A binder at this site on the anti-sigma factor antagonist from Dactylosporangium had to cover exposed aromatic and aliphatic side chains while accommodating the charges around them, basic along the helices and largely acidic in the loops. All structures and outcomes described here were computed rather than measured, and real binding may differ.

Target sequence: MRITVRQEAGHTVIAVAGEIDIATAPRLQDAAYQALLDGASSLVIDLAETGFVDSSGLRVMVNVLKRVAAAPAGSLHIVRPAPSVMKVFELTRLDATFSMIDSVSAFPPIQAEDRERRP

Starting minibinder, 79 residues: SNEEEEEKILEFRVDRLDKLNDELLAYADEVIRNKGKITKEELFKKMKEIYSKQGFNIDNQEQLSYLYKMIRRRRRRRQ

Predicted starting complex, target first:
């Protein structure tokens, strides 16, 4: 598993290449929590290059969602993985829970004042 | 609160996947114990049965192959 963190249009993007399972999921959680500690308000977990996700990976994504939801201006979006990987989200109905997007480039940029205006 | 209830529902959904996989493993172990082996067709039939009880209808080989991969990885970790 390879994790890269970048800034794109005001979003903090955590891209995951490879497989998310019990051996690798803690690294994803650590990267996401560190981004939030560093002041990220719009977090994107990019699964476009992710070939596998199990319950450990889903639990991390739920944990990150809970942490973001506790922040007044926080948001979490998921760039969709391949249709085969989407099956585990659908099985758990988490595909309806997470805000899924096709790509970061299709997602509007965030201005600094907009980060503070979430209800 | 509603937020705490929603969080518990999400956790339950993830835990449910683990339980379905455990149920399938137990079935496979029982069939192997009784018949010496389990066929792919027997395993896939049971997968469809277990997951349909939760409202998920497995209707293509990609879905089955993904679930099969999850089961194999889970079984390896138990050994």

In the starting model, binder helix 2 lay against target S55, R59 and their neighbours, while helix 4 covered target F52 and reached K87. Each trial was made on the best design so far, the baseline, and judged against it.

Trial 1 combined F56->L, at a loop residue resting on target E90 and L91, with R73->N in helix 4, where the arginine touched target F52 and formed salt bridges with E19 and D21. The variant was predicted to keep about the same affinity and was not adopted. L56 only grazed target L91, and N73 target E19 and F52, suggesting that the original contacts were dispensable in this design.

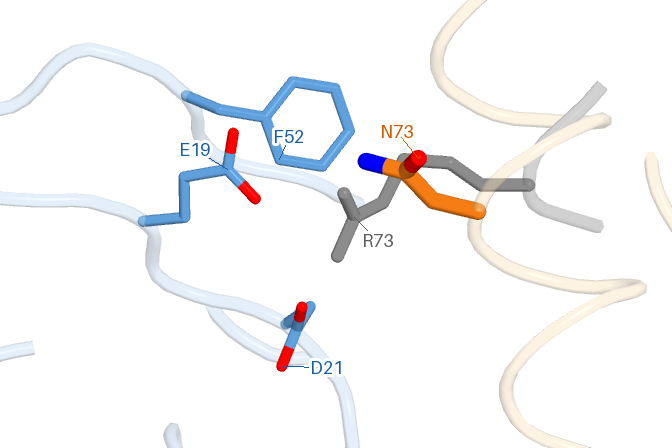
R73->N beside target E19, D21 and F52, with the old side chain gray, the new one orange and target residues blue. Each close-up shows one of several predicted models, with close polar atoms joined by dashes; some don't hold up in repeat predictions, and the text doesn't count them.

Trial 2 paired V14->E in helix 2 with K69->A in helix 4. V14 had nestled against target S55, L58 and R59, while K69 touched target F52 and paired with E19. The computed effect on binding was a large reduction. No reliable complex emerged. Burying a carboxylate in place of valine was a plausible cause, although the loss of the lysine may have contributed.

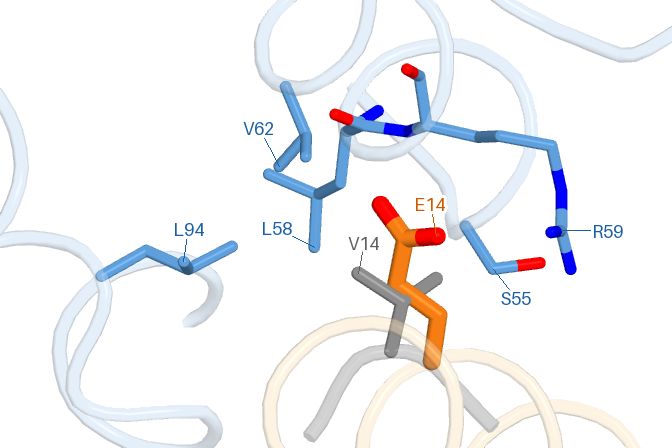
V14->E with target S55, L58, R59, V62 and L94.

Trial 3 made E62->K at a helix 4 position without a persistent target contact. With this substitution, modelled binding got worse. K62 also found no steady partner, and binder Y51 left target L91. The contacts did not clearly explain the result, although repulsion from target K87 was possible.

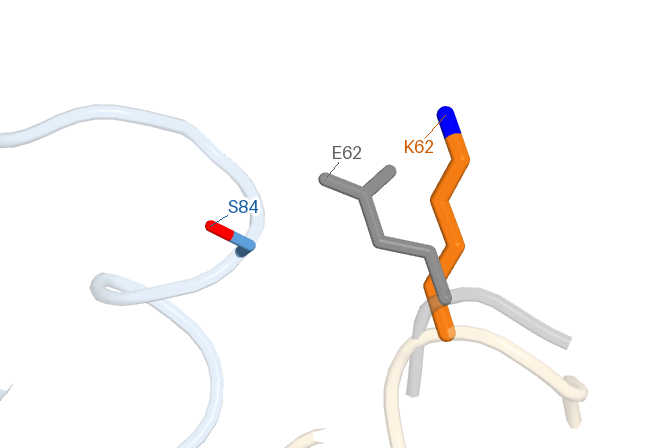
E62->K with target S84.

Trial 4 made D18->S in helix 2, where the aspartate hydrogen-bonded to target S55 and formed a salt bridge with R59. In the prediction, this appeared to compromise binding. Serine scarcely reached either partner, and among other shifts binder K69 lost its bridge to target E19. A short, neutral hydroxyl probably could not do both jobs of the carboxylate.

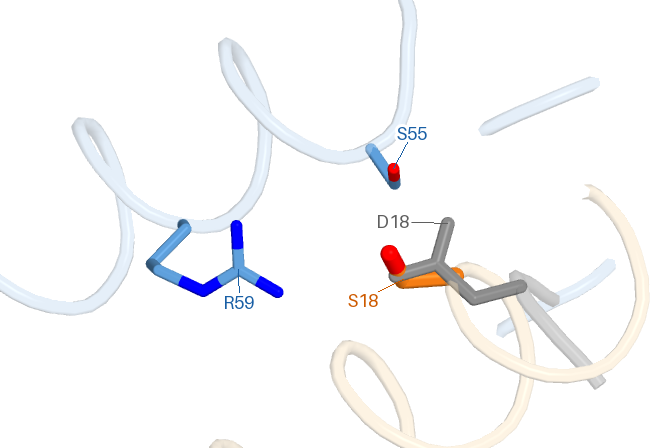
D18->S with target S55 and R59.

Trial 5 combined L67->Y and R73->L in helix 4. L67 had only brushed target L91, whereas R73 engaged target E19, D21 and F52. The prediction was a worse binder. Y67 lay against target L91, and L73 kept target F52 without the salt bridges. Since trial 1 had tolerated losing those bridges, the bulkier tyrosine or a leucine beside acidic groups seemed likelier causes.

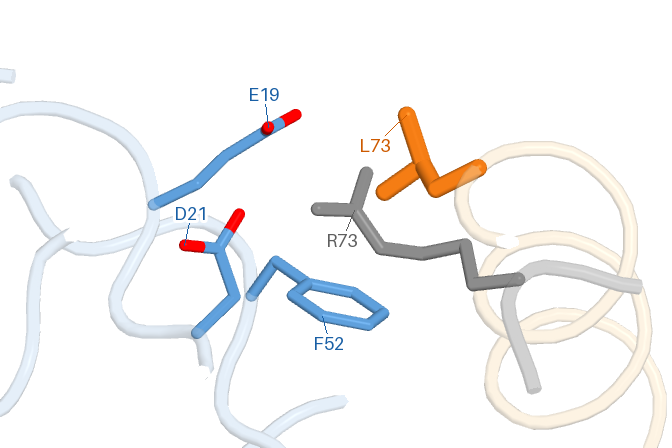
R73->L with target E19, D21 and F52.

Trial 6 introduced Y66->R and K69->N in helix 4. Y66 had contacted target F52, S84 and V85 and hydrogen-bonded to the V53 backbone, while K69 met target E19 and F52. The variant was predicted to lose much of its affinity. It could not be placed with confidence, plausibly because arginine could not reproduce the fit of a ring carrying a hydroxyl, though neither substitution was tested alone.

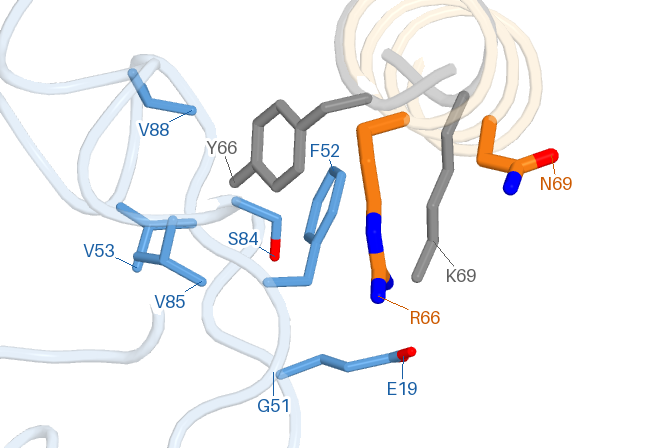
Y66->R and K69->N with target E19, G51, F52, V53, S84, V85 and V88.

Trial 7 joined L25->A, at a helix 2 position with no steady partner, to M70->I in helix 4, where methionine touched target F52 and V88. The computed effect was a large improvement, and both substitutions entered the baseline. I70 rested on target F52 and D54, binder R74 gained a hydrogen bond to target S55, and binder D18 and E11 settled against target S55 and K66, respectively. The bridges from binder K69 and R73 to target E19 and D21 were lost, as was the contact of binder Y51 with target L91. The compact, branched isoleucine may have seated helix 4 better, but its share could not be separated from that of the alanine.

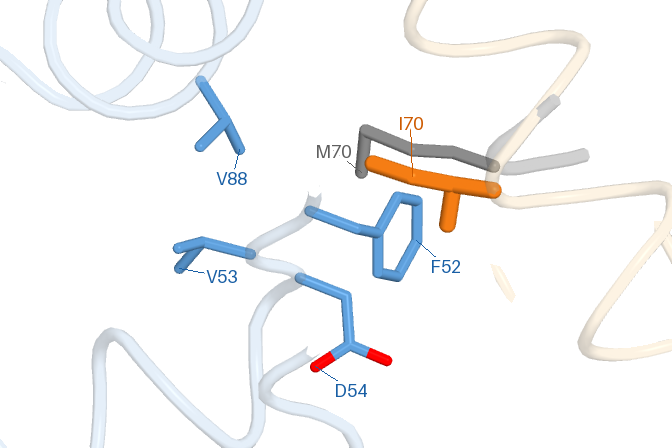
M70->I with target F52, V53, D54 and V88.

Trial 8 made N21->Q in helix 2, S52->E in helix 3, K69->Q and I70->K. N21 had grazed target S55, S52 had no lasting contact, and K69 and I70 shared target F52, with I70 also on D54. Here, predicted binding got much worse. Q21 hydrogen-bonded to target S55 and K70 paired with target D21, but Q69 disengaged. Binder Y66 lost its bond to the target V53 backbone, and binder E62 lost a bridge it had by then formed with target K87. The new polar contacts apparently did not repay these losses.

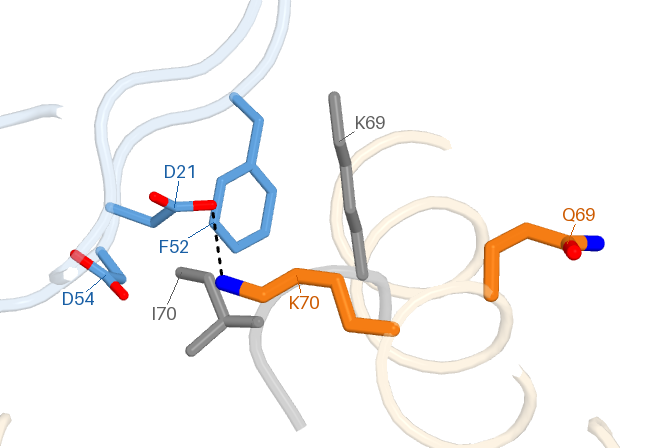
I70->K and K69->Q with target D21, F52 and D54, the old binder superimposed on the new pose.

Trial 9 made K8->M in the loop after helix 1, where the lysine had no regular target contact. In the model, it appeared to be neutral, and the baseline stood. Methionine likewise found no partner, consistent with that outcome.

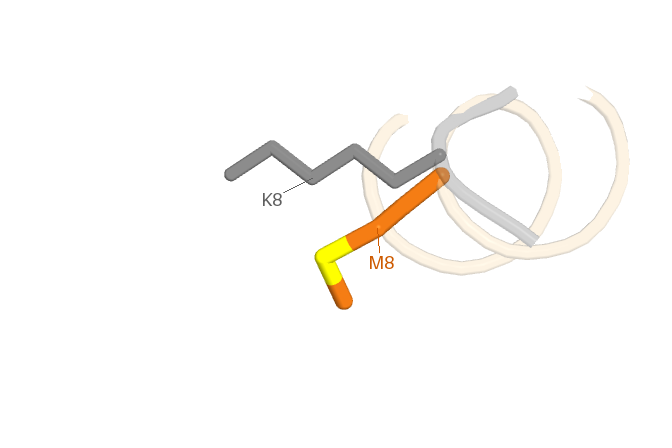
K8->M, with no target residue near enough to be drawn.

Trial 10 combined R13->T and D18->V in helix 2. R13 had touched target T92, close to the like-charged R93, and D18 held target S55 and R59. The prediction was a much worse binder. No dependable binding geometry was found. Losing the carboxylate probably hurt, as in trial 4, with an unknown contribution from the threonine.

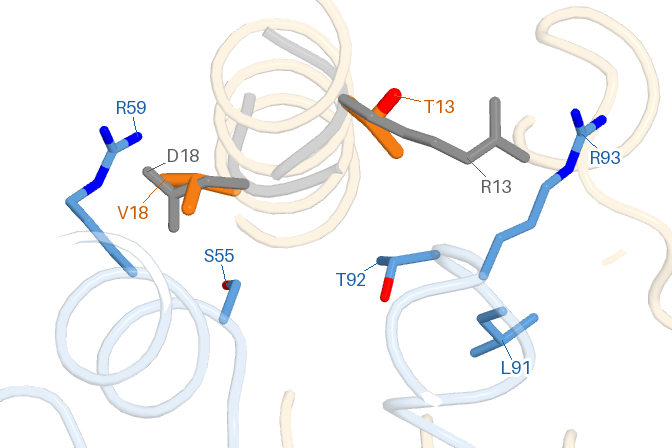
R13->T and D18->V with target S55, R59, L91, T92 and R93.

Trial 11 introduced E5->L in helix 1, I9->S in the following loop, and F12->E and D15->E in helix 2. Only D15 had a steady contact, a salt bridge with target R59. The variant was predicted to gain affinity, and all four substitutions were kept. E15 preserved the bridge and the other three stayed unengaged, while binder L10 and R13 stopped packing against target L94 and T92, respectively. The contacts left the gain unexplained.

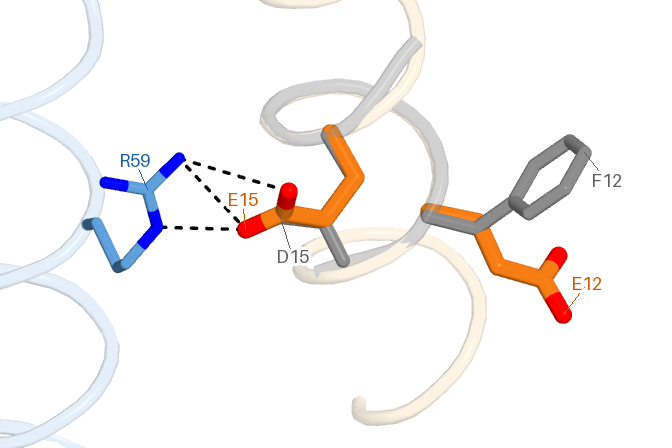
D15->E and F12->E with target R59.

Trial 12 made E15->K and E62->T, at glutamates that paired with target R59 and K87, respectively. The modelled effect was a large reduction in binding. Both bridges vanished, although T62 still touched target K87. Together with trial 3, this suggested that these basic target residues favored acidic partners.

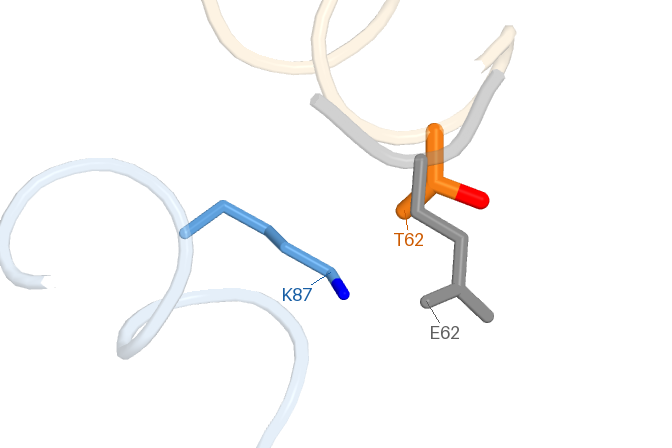
E62->T with target K87.

Trial 13 combined D18->E, at the partner of target S55 and R59, with E62->Q, at the partner of target K87. With this pair, computed binding got much worse. E18 retained the bridge to target R59 and reached the S56 backbone, but binder E15 lost its own bridge, binder V14 left target S55, and Q62 hardly met target K87. The longer acid may have disturbed helix 2, compounding the loss of charge at position 62.

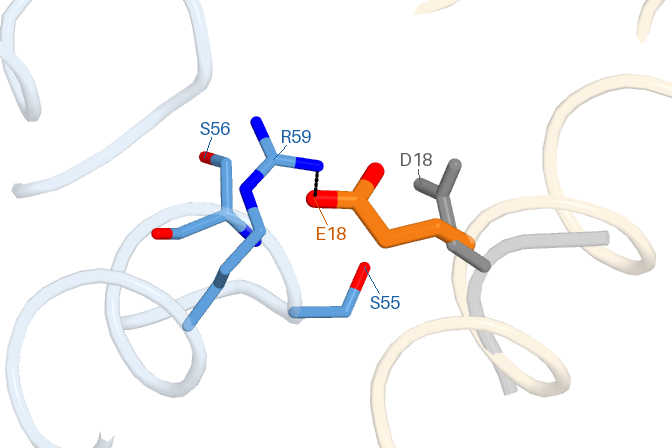
D18->E with target S55, S56 and R59.

Trial 14 repeated K8->M on the current baseline, where the lysine still lacked a steady contact. In the prediction, it appeared to boost binding, and it was carried forward. M8 remained unengaged, but binder N2 now touched target R93, and binder L5 touched target T92 and R93. Methionine may have helped reposition helix 1, a benefit perhaps dependent on L5, which was absent in trial 9.

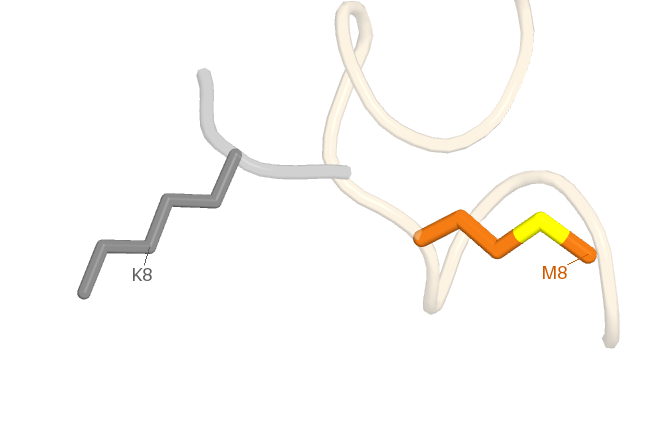
K8->M, with the old binder superimposed on the new pose and no target residue near enough to be drawn.

Trial 15 made D18->E alongside Q61->Y, Y68->F and I70->K in helix 4. D18 had engaged target S55 and R59, I70 had rested on target F52 and D54, and the other two lacked stable contacts. The variant was expected to lose affinity sharply. Its placement was uncertain. D18->E and I70->K were the likeliest causes, since both altered interface residues and had appeared in earlier losses.

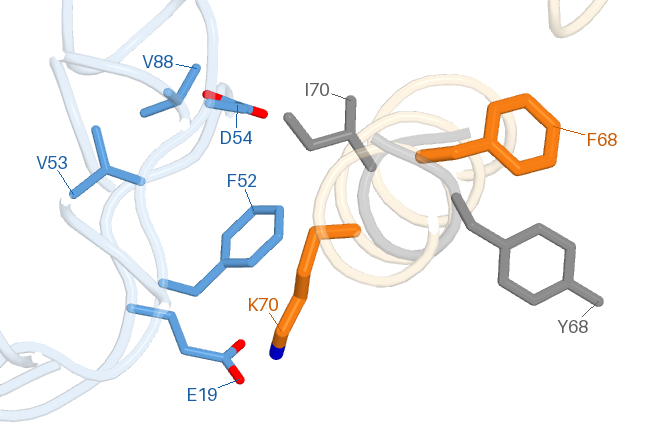
I70->K and Y68->F with target E19, F52, V53, D54 and V88, the variant superimposed on the earlier design's pose.

Trial 16 combined L5->W, F56->L, L67->M and I70->Y. L5 had touched target T92 and R93, F56 target L91 and T92, L67 target L91, and I70 target F52 and D54. The predicted effect was a large reduction. W5 kept only target T92, L56 kept only target L91, and M67 disengaged. Y70 retained both partners, but binder R74 lost its hydrogen bond to target S55. Shape therefore seemed to matter beyond hydrophobicity, though no single substitution could be blamed.

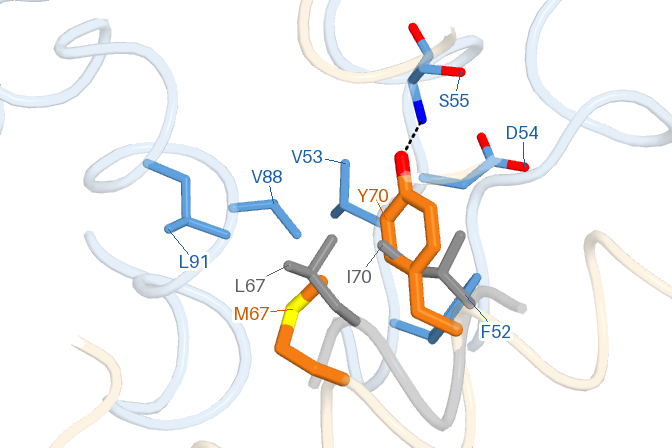
I70->Y and L67->M with target F52, V53, D54, S55, V88 and L91.

Trial 17 paired R13->L, where the arginine now hydrogen-bonded to the target T92 backbone, with I70->K, at the contact with target F52 and D54. The computed result was a much worse binder. No trustworthy arrangement was obtained. Every variant with K70 had fared badly, suggesting that a flexible cation suited this spot poorly, although leucine at 13 also removed a side-chain hydrogen bond donor.

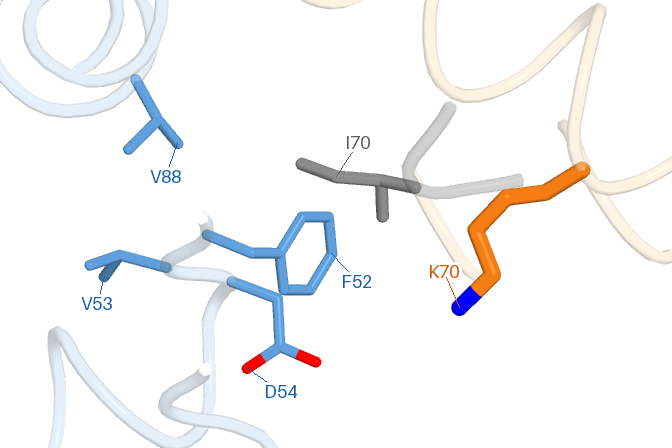
I70->K with target F52, V53, D54 and V88, the variant superimposed on the earlier design's pose.

The best design came from trial 14 and carried E5->L, K8->M, I9->S, F12->E, D15->E, L25->A and M70->I. It was predicted to bind far better than the start, with a confidently modelled interface.

Final sequence: SNEELEEMSLEERVERLDKLNDELAAYADEVIRNKGKITKEELFKKMKEIYSKQGFNIDNQEQLSYLYKIIRRRRRRRQ

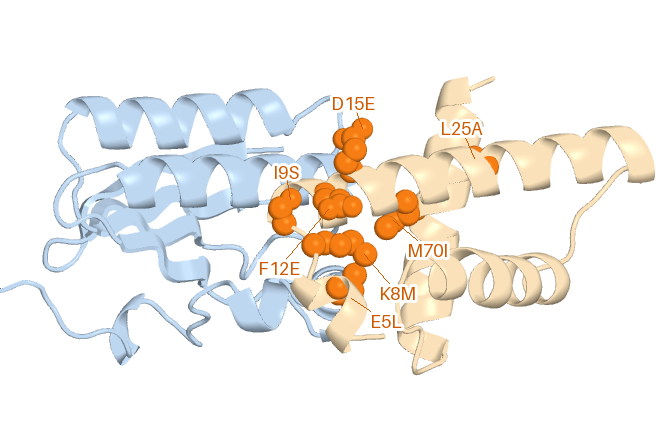
The final complex, with the target pale blue, the binder pale orange and side chains that differ from the start as orange spheres.

Overall, the predictions favored close-fitting hydrophobic contacts flanked by acids. Binder V14 sat against target L58, Y66 and I70 covered target F52, and F56 and L67 covered target L91. Binder L5, in the presence of M8, extended the interface at target T92 and R93. The favored acids were aspartate at 18 for target S55 and R59, an acid at 15 for target R59, and glutamate at 62 near target K87. Salt bridges to target E19 and D21 seemed less important. Single substitutions argued against serine at 18 and lysine at 62. Combined substitutions argued, less directly, against charge at 14 or 66, lysine at 15, valine or glutamate at 18, and lysine or tyrosine at 70.